Side-chain swaps in a nanobody against a (2Fe-2S)-binding protein

The target is a (2Fe-2S)-binding protein from Actinomycetes: MTAEAIRVARTDATGNTVLEVEIYGSTHVLDWPPGKKLLDVLLDAGIDAPYVCRESACATCICSVKSGQTRMLMNESLIDSEVADGFTLACQTLPESDRVQIFFDG

The starting nanobody, numbered sequentially like the target: EVKLVESGGGLVQPGGSLRLSCAASGSGSIIFSMGWYRQTPGKQRDLVADIRISGRTNYGDSVKGRFTISRDNTKNTVYLQMNSLKPEDTAVYYCYGRTLIGVEYWGQGTQVTVSS

Modelled complex:
Amino acid sequence: MTAEAIRVARTDATGNTVLEVEIYGSTHVLDWPPGKKLLDVLLDAGIDAPYVCRESACATCICSVKSGQTRMLMNESLIDSEVADGFTLACQTLPESDRVQIFFDG
Amino acid sequence: EVKLVESGGGLVQPGGSLRLSCAASGSGSIIFSMGWYRQTPGKQRDLVADIRISGRTNYGDSVKGRFTISRDNTKNTVYLQMNSLKPEDTAVYYCYGRTLIGVEYWGQGTQVTVSS
């Protein structure tokens, strides 16, 4: 029952979100602490995610939320319909669910 | 509404260089993809190059290694550096943009002529 034990360990209720990110043809699974911005999690893990301004204004860090819930701290560049379609700015994004899947189309 | 304004076209000798610019203005949707198509009389528009907001590029086969596309997301401007120009590069070059939701915008075109 190694698969069940592995799943239990990965769903540990420490308060961290399980982040799955697909970028540049690779998939990464990371711990996403509460209150930490998505871009910072990626950069701290050595993933070369795109960004410029870090202030929500330029949208270079744009990505798609494939599943789960997120929130942006600031949003000066995406319109409401883009957000409703699942787009978010990695430099401003916080997790709001136990698991979030992110895709960078790049 | 998004408006695309091109500049930088003109007449150049074979082997020469030109740099095209295209600035996007207007409020609203993010322009996910920007780039250039070109058209000669009686033919369809062909992809020259495009660049996504992330910086990822795509080039038409006939321009690889000679043309370089780049983009400044803070200015919503795309640039095409055209080196080693050939007579077959003569065309009207159209700036192109596509939003996240698939709406397409086109510039009015700028003439590039490569001739002795």
């Amino acid at each position: 029952m190694t698969a069940e034990a592995i799943r239990v360990a990965r769903t540990d209720a420490t308060g961290n979100t399980v982040l799955e990110v697909e970028i540049y043809g690779s998939t990464h699974v990371l711990d996403w602490p509460p209150g930490k911005k998505l871009l910072d999690v990626l950069l701290d893990a050595g993933i070369d995610a795109p960004y410029v301004c870090r202030e929500s204004a330029c949208a270079t860090c744009i990505c798609s939320v494939k599943s789960g819930q997120t929130r942006m701290l600031m949003n000066e560049s995406l319109i409401d319909s883009e957000v409703a379609d699942g787009f978010t700015l990695a430099c401003q994004t916080l997790p709001e669910s136990d698991r979030v899947q992110i895709f960078f189309d790049g | 509404e998004v408006k695309l304004v091109e500049s930088g076209g003109g007449l150049v000798q074979p082997g020469g260089s030109l740099r095209l610019s295209c600035a996007a203005s207007g409020s609203g949707s993010i322009i996910f993809s920007m780039g250039w198509y070109r058209q000669t009389p009686g033919k369809q528009r062909d992809l020259v190059a495009d660049i996504r907001i992330s910086g990822r590029t795509n080039y038409g086969d006939s321009v690889k290694g000679r043309f370089t596309i780049s983009r400044d997301n803070t200015k919503n401007t795309v640039y095409l550096q055209m080196n080693s120009l050939k007579p077959e590069d003569t065309a009207v070059y159209y700036c192109y943009g596509r939003t996240l939701i698939g709406v397409e915008y086109w510039g009015q075109g700028t003439q590039v002529t490569v001739s002795s």

All structures and binding effects here are model predictions, so experiments could show something different.

If we introduce L100V into CDR3 of the starting nanobody, our first template, what we see is steady predicted binding. Valine keeps the position hydrophobic but is one carbon shorter than leucine. Neither version settles into a reliable placement on the target, so there are no contacts to compare. The template keeps Leu100.

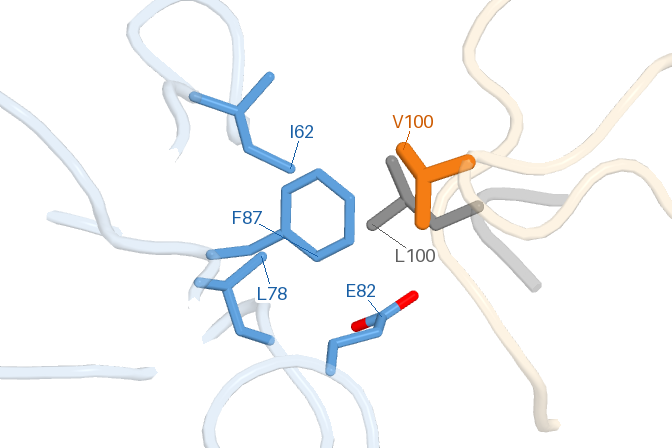
The L100V swap beside target Ile62, Leu78, Glu82 and Phe87, with the old side chain in gray, the new one in orange and target residues in blue. Dashes in these pictures mark polar contacts in a single prediction; the discussion ignores those that don't recur across predictions.

The L100P mutant's affinity for the target is estimated to be lower than the template's. Proline restricts the backbone and removes its amide hydrogen, which may suit CDR3 less well than either leucine or valine. With both placements uncertain, contacts cannot confirm this. The swap is dropped.

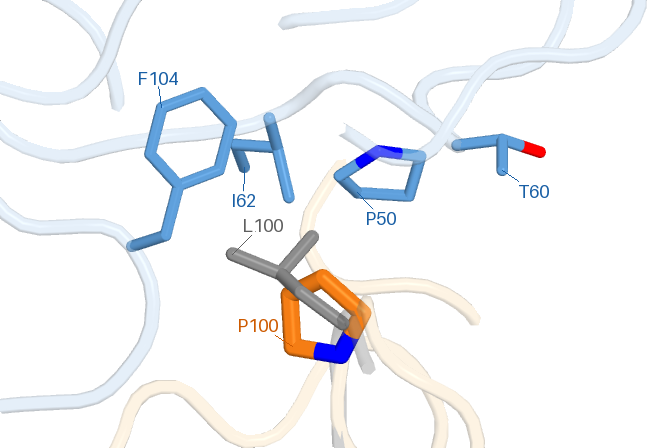
The L100P swap, with the old binder overlaid on the new pose, near target Pro50, Thr60, Ile62 and Phe104.

The double change F32L and R56V is predicted to be neutral for binding. It trades an aromatic ring in CDR1 for an aliphatic side chain and removes a positive charge from CDR2. The nanobody still has no well-defined position on the target, and neither swap is kept.

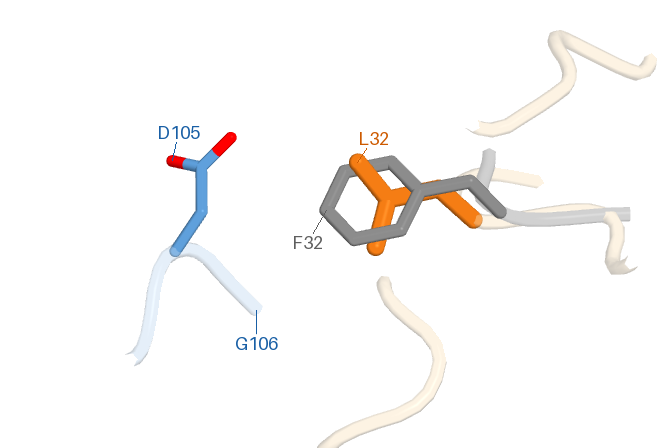
The F32L swap near target Asp105 and Gly106.

The binder bearing R52S performs like the template in the predictions. A long, charged CDR2 side chain becomes short and polar, and the docking remains unresolved. A tie between uncertain complexes says little about what a position could contribute to a settled one. Arg52 stays.

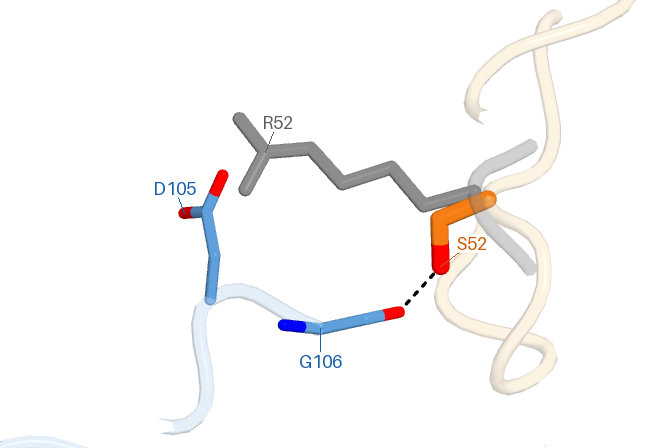
The R52S swap near target Asp105 and Gly106.

Predicted binding with R56K holds. The positive charge in CDR2 is conserved, and Lys56 rests against the target's Gly106, whereas Arg56 has no dependable contact to compare. This brings no clear gain, so the template is unchanged.

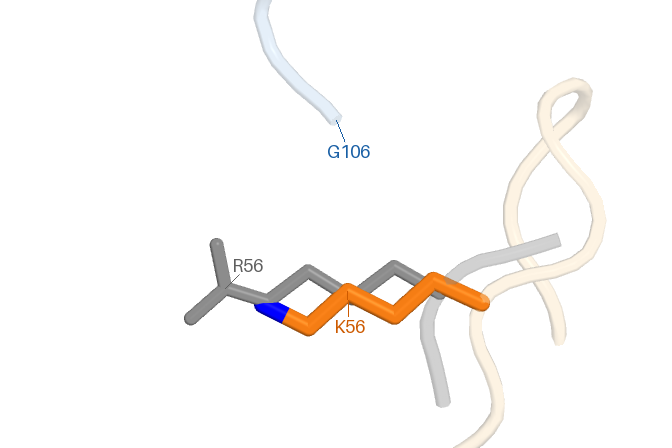
The R56K swap beside target Gly106.

If we introduce F32Y, we again expect steady binding. Tyrosine adds a hydroxyl to the tip of the CDR1 ring, but the model still cannot place the nanobody with any certainty. The mutant is set aside.

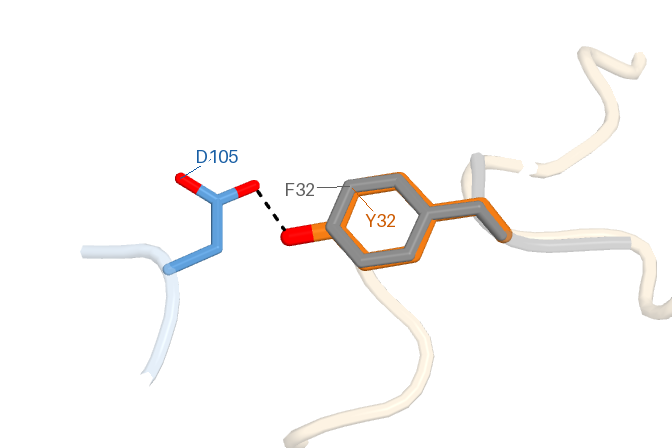
The F32Y swap near target Asp105.

The F32H mutant's affinity is estimated to be higher than the template's. The complex now takes a defined shape, in which the binder's His32 lies against the target's Asp105 and hydrogen bonds to its backbone. Histidine carries its polar atoms within a compact ring, so it may reach a partner that phenylalanine and leucine cannot bond to and that tyrosine's distant hydroxyl would miss. This mutant becomes the template.

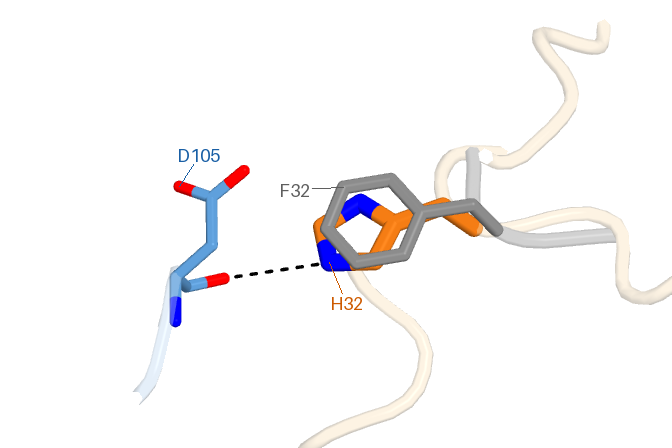
The F32H swap beside target Asp105.

The S54I change is predicted to hurt binding badly. In the template, Ser54 of CDR2 sits against the target's Pro50, and with isoleucine there the defined arrangement is lost. A hydrophobic side chain might seem a good match for proline, but this spot probably lacks room for a bulky, branched one. We keep Ser54.

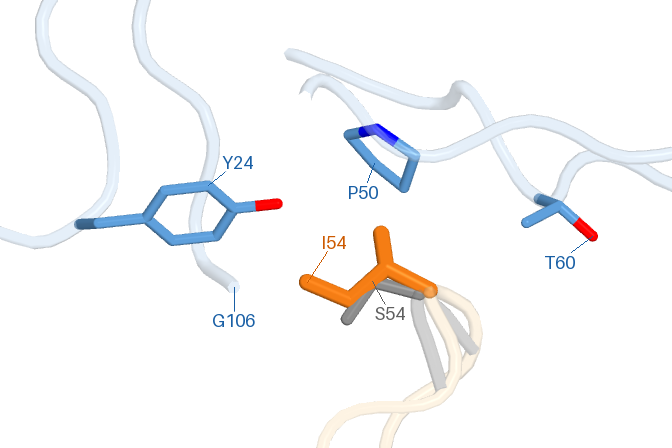
The S54I mutant overlaid on the template's pose, with target Tyr24, Pro50, Thr60 and Gly106.

The binder bearing I53L and R56T is predicted to underperform the template. Before these CDR2 swaps, Ile53 touches the target's Ala59, while Arg56 lies along target Tyr24 and Gly106 and hydrogen bonds to the Gly106 backbone. Afterward the placement is unreliable. Threonine may be too short to stand in for arginine, or leucine's different branching may fit poorly, and the pair cannot tell us which. Both are discarded.

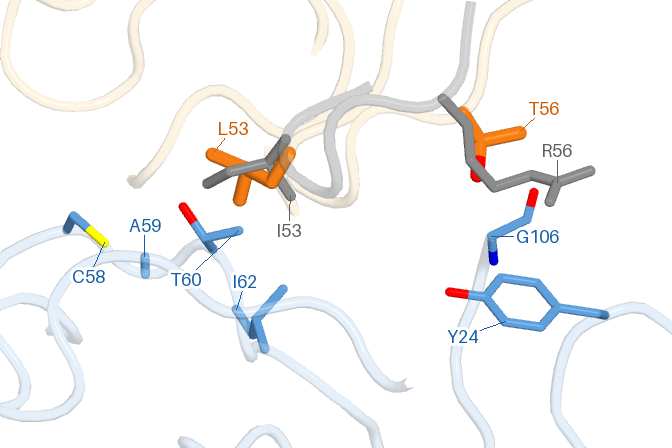
The I53L and R56T swaps with target Tyr24, Ala59, Thr60, Ile62 and Gly106.

Predicted binding with R52E and L100G worsens sharply. In the template, Arg52 contacts the target's Gly106, and Leu100 nestles against target Ile62, Glu82 and Phe87. The mutant has no stable docking. Glutamate brings a negative charge toward the acidic end of the target chain, and glycine removes a hydrophobic side chain altogether, so either could be responsible. The template stands.

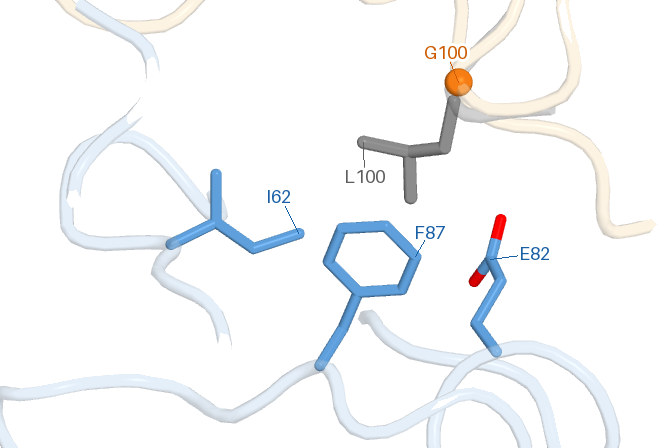
The L100G swap overlaid on the template's pose, with target Ile62, Glu82 and Phe87.

If we introduce L100I, the model shows steady binding. Ile100 meets the same target residues as leucine does, Ile62, Glu82 and Phe87, although the binder's Thr74 loses its contact with target Cys58. This patch appears to accept an aliphatic side chain of this size with either branching. With nothing gained, Leu100 remains.

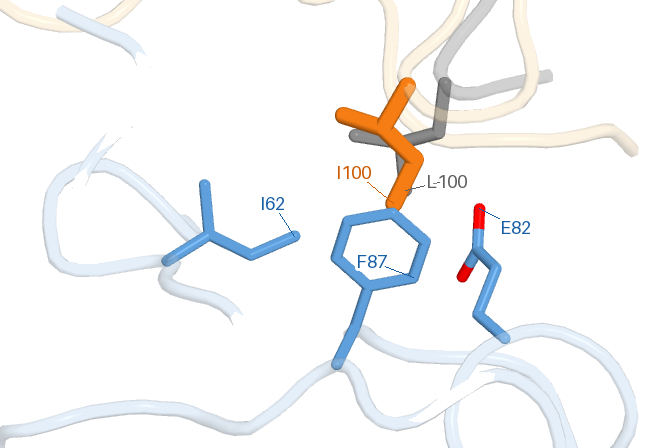
The L100I swap against target Ile62, Glu82 and Phe87.

The affinity of the I53Y and R56D mutant is estimated to be far lower than the template's. The contacts of Ile53 with target Ala59, and of Arg56 with target Tyr24 and Gly106, give way to an uncertain placement. Tyrosine may be too large for the space by Ala59, and aspartate may be repelled by the target's acidic tail, but their effects are not separated here. Neither is carried forward.

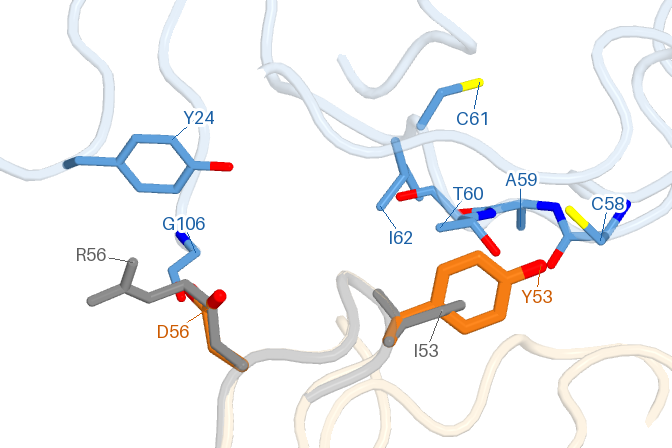
The I53Y and R56D swaps overlaid on the template's pose, with target Tyr24, Ala59, Thr60, Ile62 and Gly106.

The combined R52K and S54G change is predicted to help binding. Where Arg52 contacts only the target's Gly106, Lys52 also reaches Asp105 and forms a salt bridge with it. Gly54 gives up serine's contact with target Pro50, and its backbone hydrogen bonds to that of Gly106, as the backbones of binder Gly55 and Arg56 now do too. In exchange, Arg56 leaves target Tyr24, and the binder's Asn73 and Thr74 leave target Cys58.

CDR2 seems to close around the last residue of the target chain. Glycine's small size and flexibility could permit this, which would fit the poor result with isoleucine at position 54, though the new salt bridge may matter as much. Both swaps enter the template.

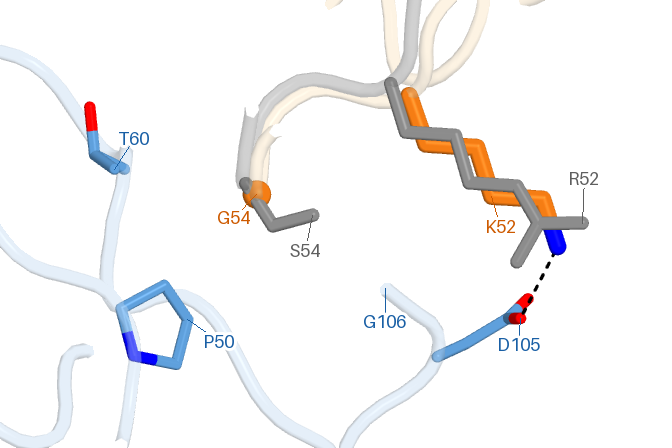
The S54G and R52K swaps with target Pro50, Thr60, Asp105 and Gly106.

The binder bearing I53L and G54W falls far behind the template in predicted binding. Ile53's contact with target Ala59 and Gly54's backbone bond to target Gly106 can no longer be traced, because the docking becomes ambiguous. Tryptophan is the natural suspect, since extra bulk at position 54 has already proved costly. However, I53L also appears in an earlier losing pair and may share the blame. We keep Ile53 and Gly54.

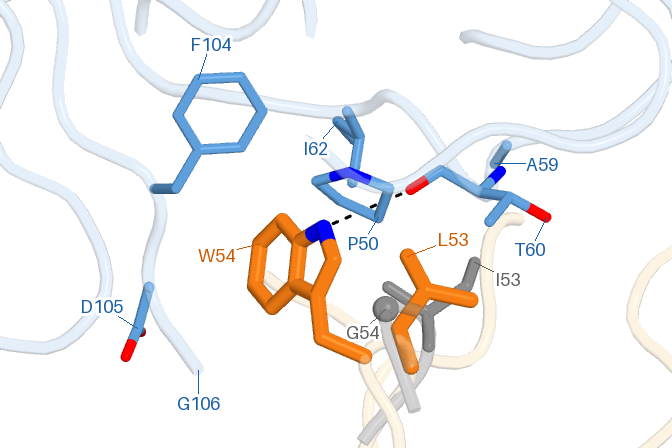
The G54W and I53L swaps with target Pro50, Ala59, Thr60, Asp105 and Gly106.

Predicted binding with G55F improves. Gly55 offers only its backbone hydrogen bond to the target's Gly106. Phe55 preserves that bond and lays its ring against target Val52 and Thr60, probably burying nonpolar surface that glycine leaves uncovered. Neighboring positions in one loop can thus have very different room for a side chain. Phe55 joins the template.

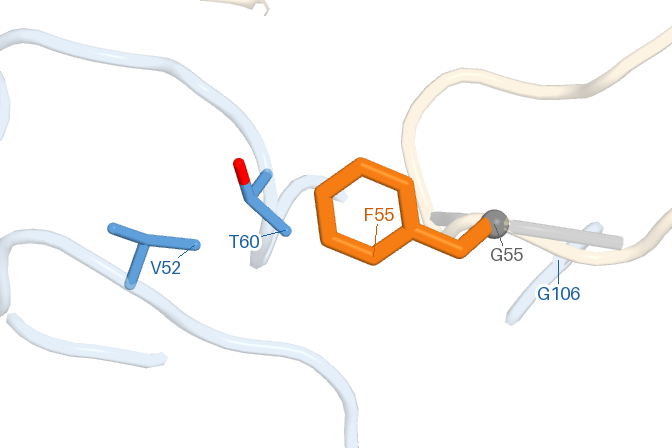
The G55F swap with target Val52, Thr60 and Gly106.

If we introduce G28K and S33T into CDR1, we see tighter predicted binding. Gly28 grazes the target's Ser77 and Ile79, and Lys28 merely brushes Ile79. Neither serine nor threonine at position 33 has a lasting contact with the target. The contacts therefore do not explain the gain, and neither swap can be credited alone. Both are adopted.

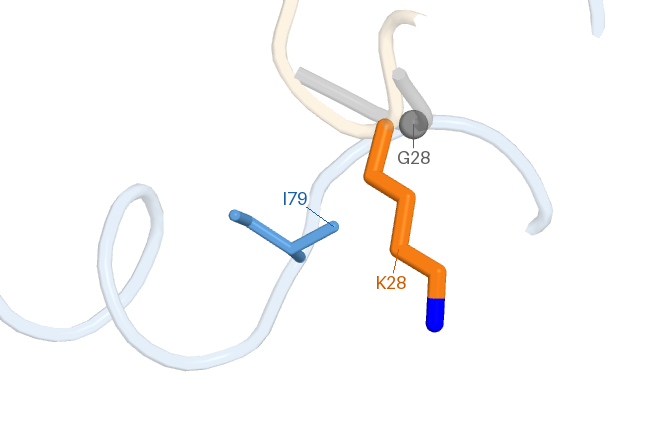
The G28K swap near target Ile79.

The affinity of the I53M and I101P mutant is estimated to be close to the template's. In CDR2, the longer, flexible Met53 keeps the contact with target Ala59 and extends to Ile62. In CDR3, Pro101 loses the faint contact that Ile101 has with target Asp85. Meanwhile the binder's Lys52 gains a hydrogen bond to the backbone of target Asp105, and His32 loses its own. These shifts may offset one another, and the template is retained.

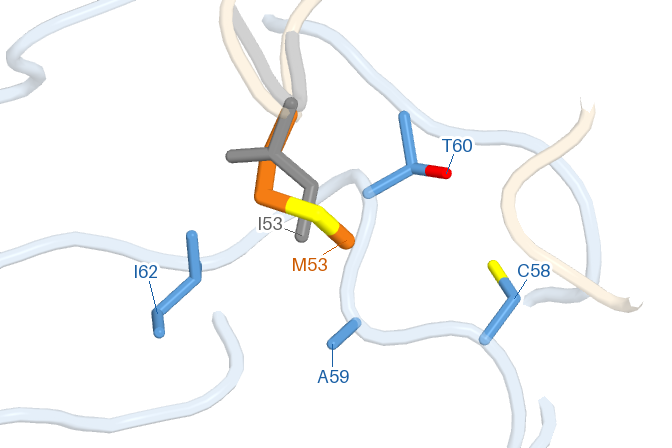
The I53M swap with target Cys58, Ala59, Thr60 and Ile62.

The best design overall carries G28K, F32H, S33T, R52K, S54G and G55F. It is predicted to bind far better than the starting nanobody, through an interface that the model places with confidence.

Its sequence is: EVKLVESGGGLVQPGGSLRLSCAASGSKSIIHTMGWYRQTPGKQRDLVADIKIGFRTNYGDSVKGRFTISRDNTKNTVYLQMNSLKPEDTAVYYCYGRTLIGVEYWGQGTQVTVSS

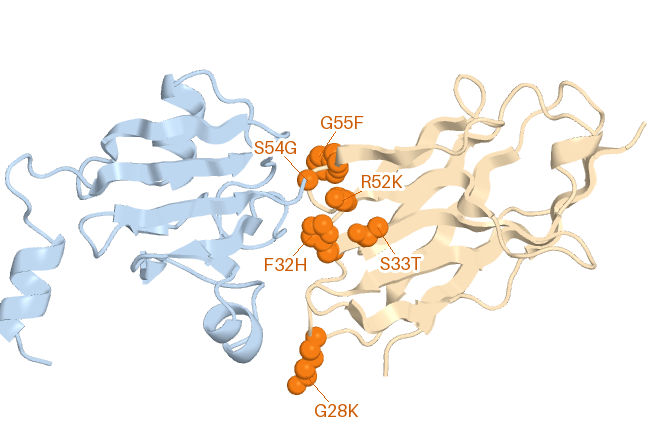
The whole final complex, with the target in pale blue, the binder in pale orange and the side chains that differ from the start as orange spheres.

The predictions favor a binder that grips the end of the target chain, Asp105 and Gly106, with polar groups. Histidine at binder position 32 bonds to the Asp105 backbone, and lysine at 52 pairs with its charge. The backbone of positions 54 to 56 bonds to Gly106, with glycine favored at 54 and Arg56 lying alongside the target.

Next to this polar anchor, the predictions favor hydrophobic cover. Phenylalanine at binder position 55 lies over target Val52 and Thr60, and isoleucine, or perhaps methionine, at 53 meets Ala59. Leucine or isoleucine at 100 fills the patch formed by Ile62, Glu82 and Phe87. Two binder residues that were never varied complete the interface. Ile30 contacts target Ala59, Ile62, Ser77, Leu78 and Glu82 and makes a backbone hydrogen bond to Glu82, while the framework residue Asn73 hydrogen bonds to target Thr60.

The clearest things to avoid in these predictions are bulk at binder position 54 and proline at 100. Acidic residues at 52 or 56, threonine at 56, leucine or tyrosine at 53 and glycine at 100 also look unfavorable, although each is seen only alongside another swap.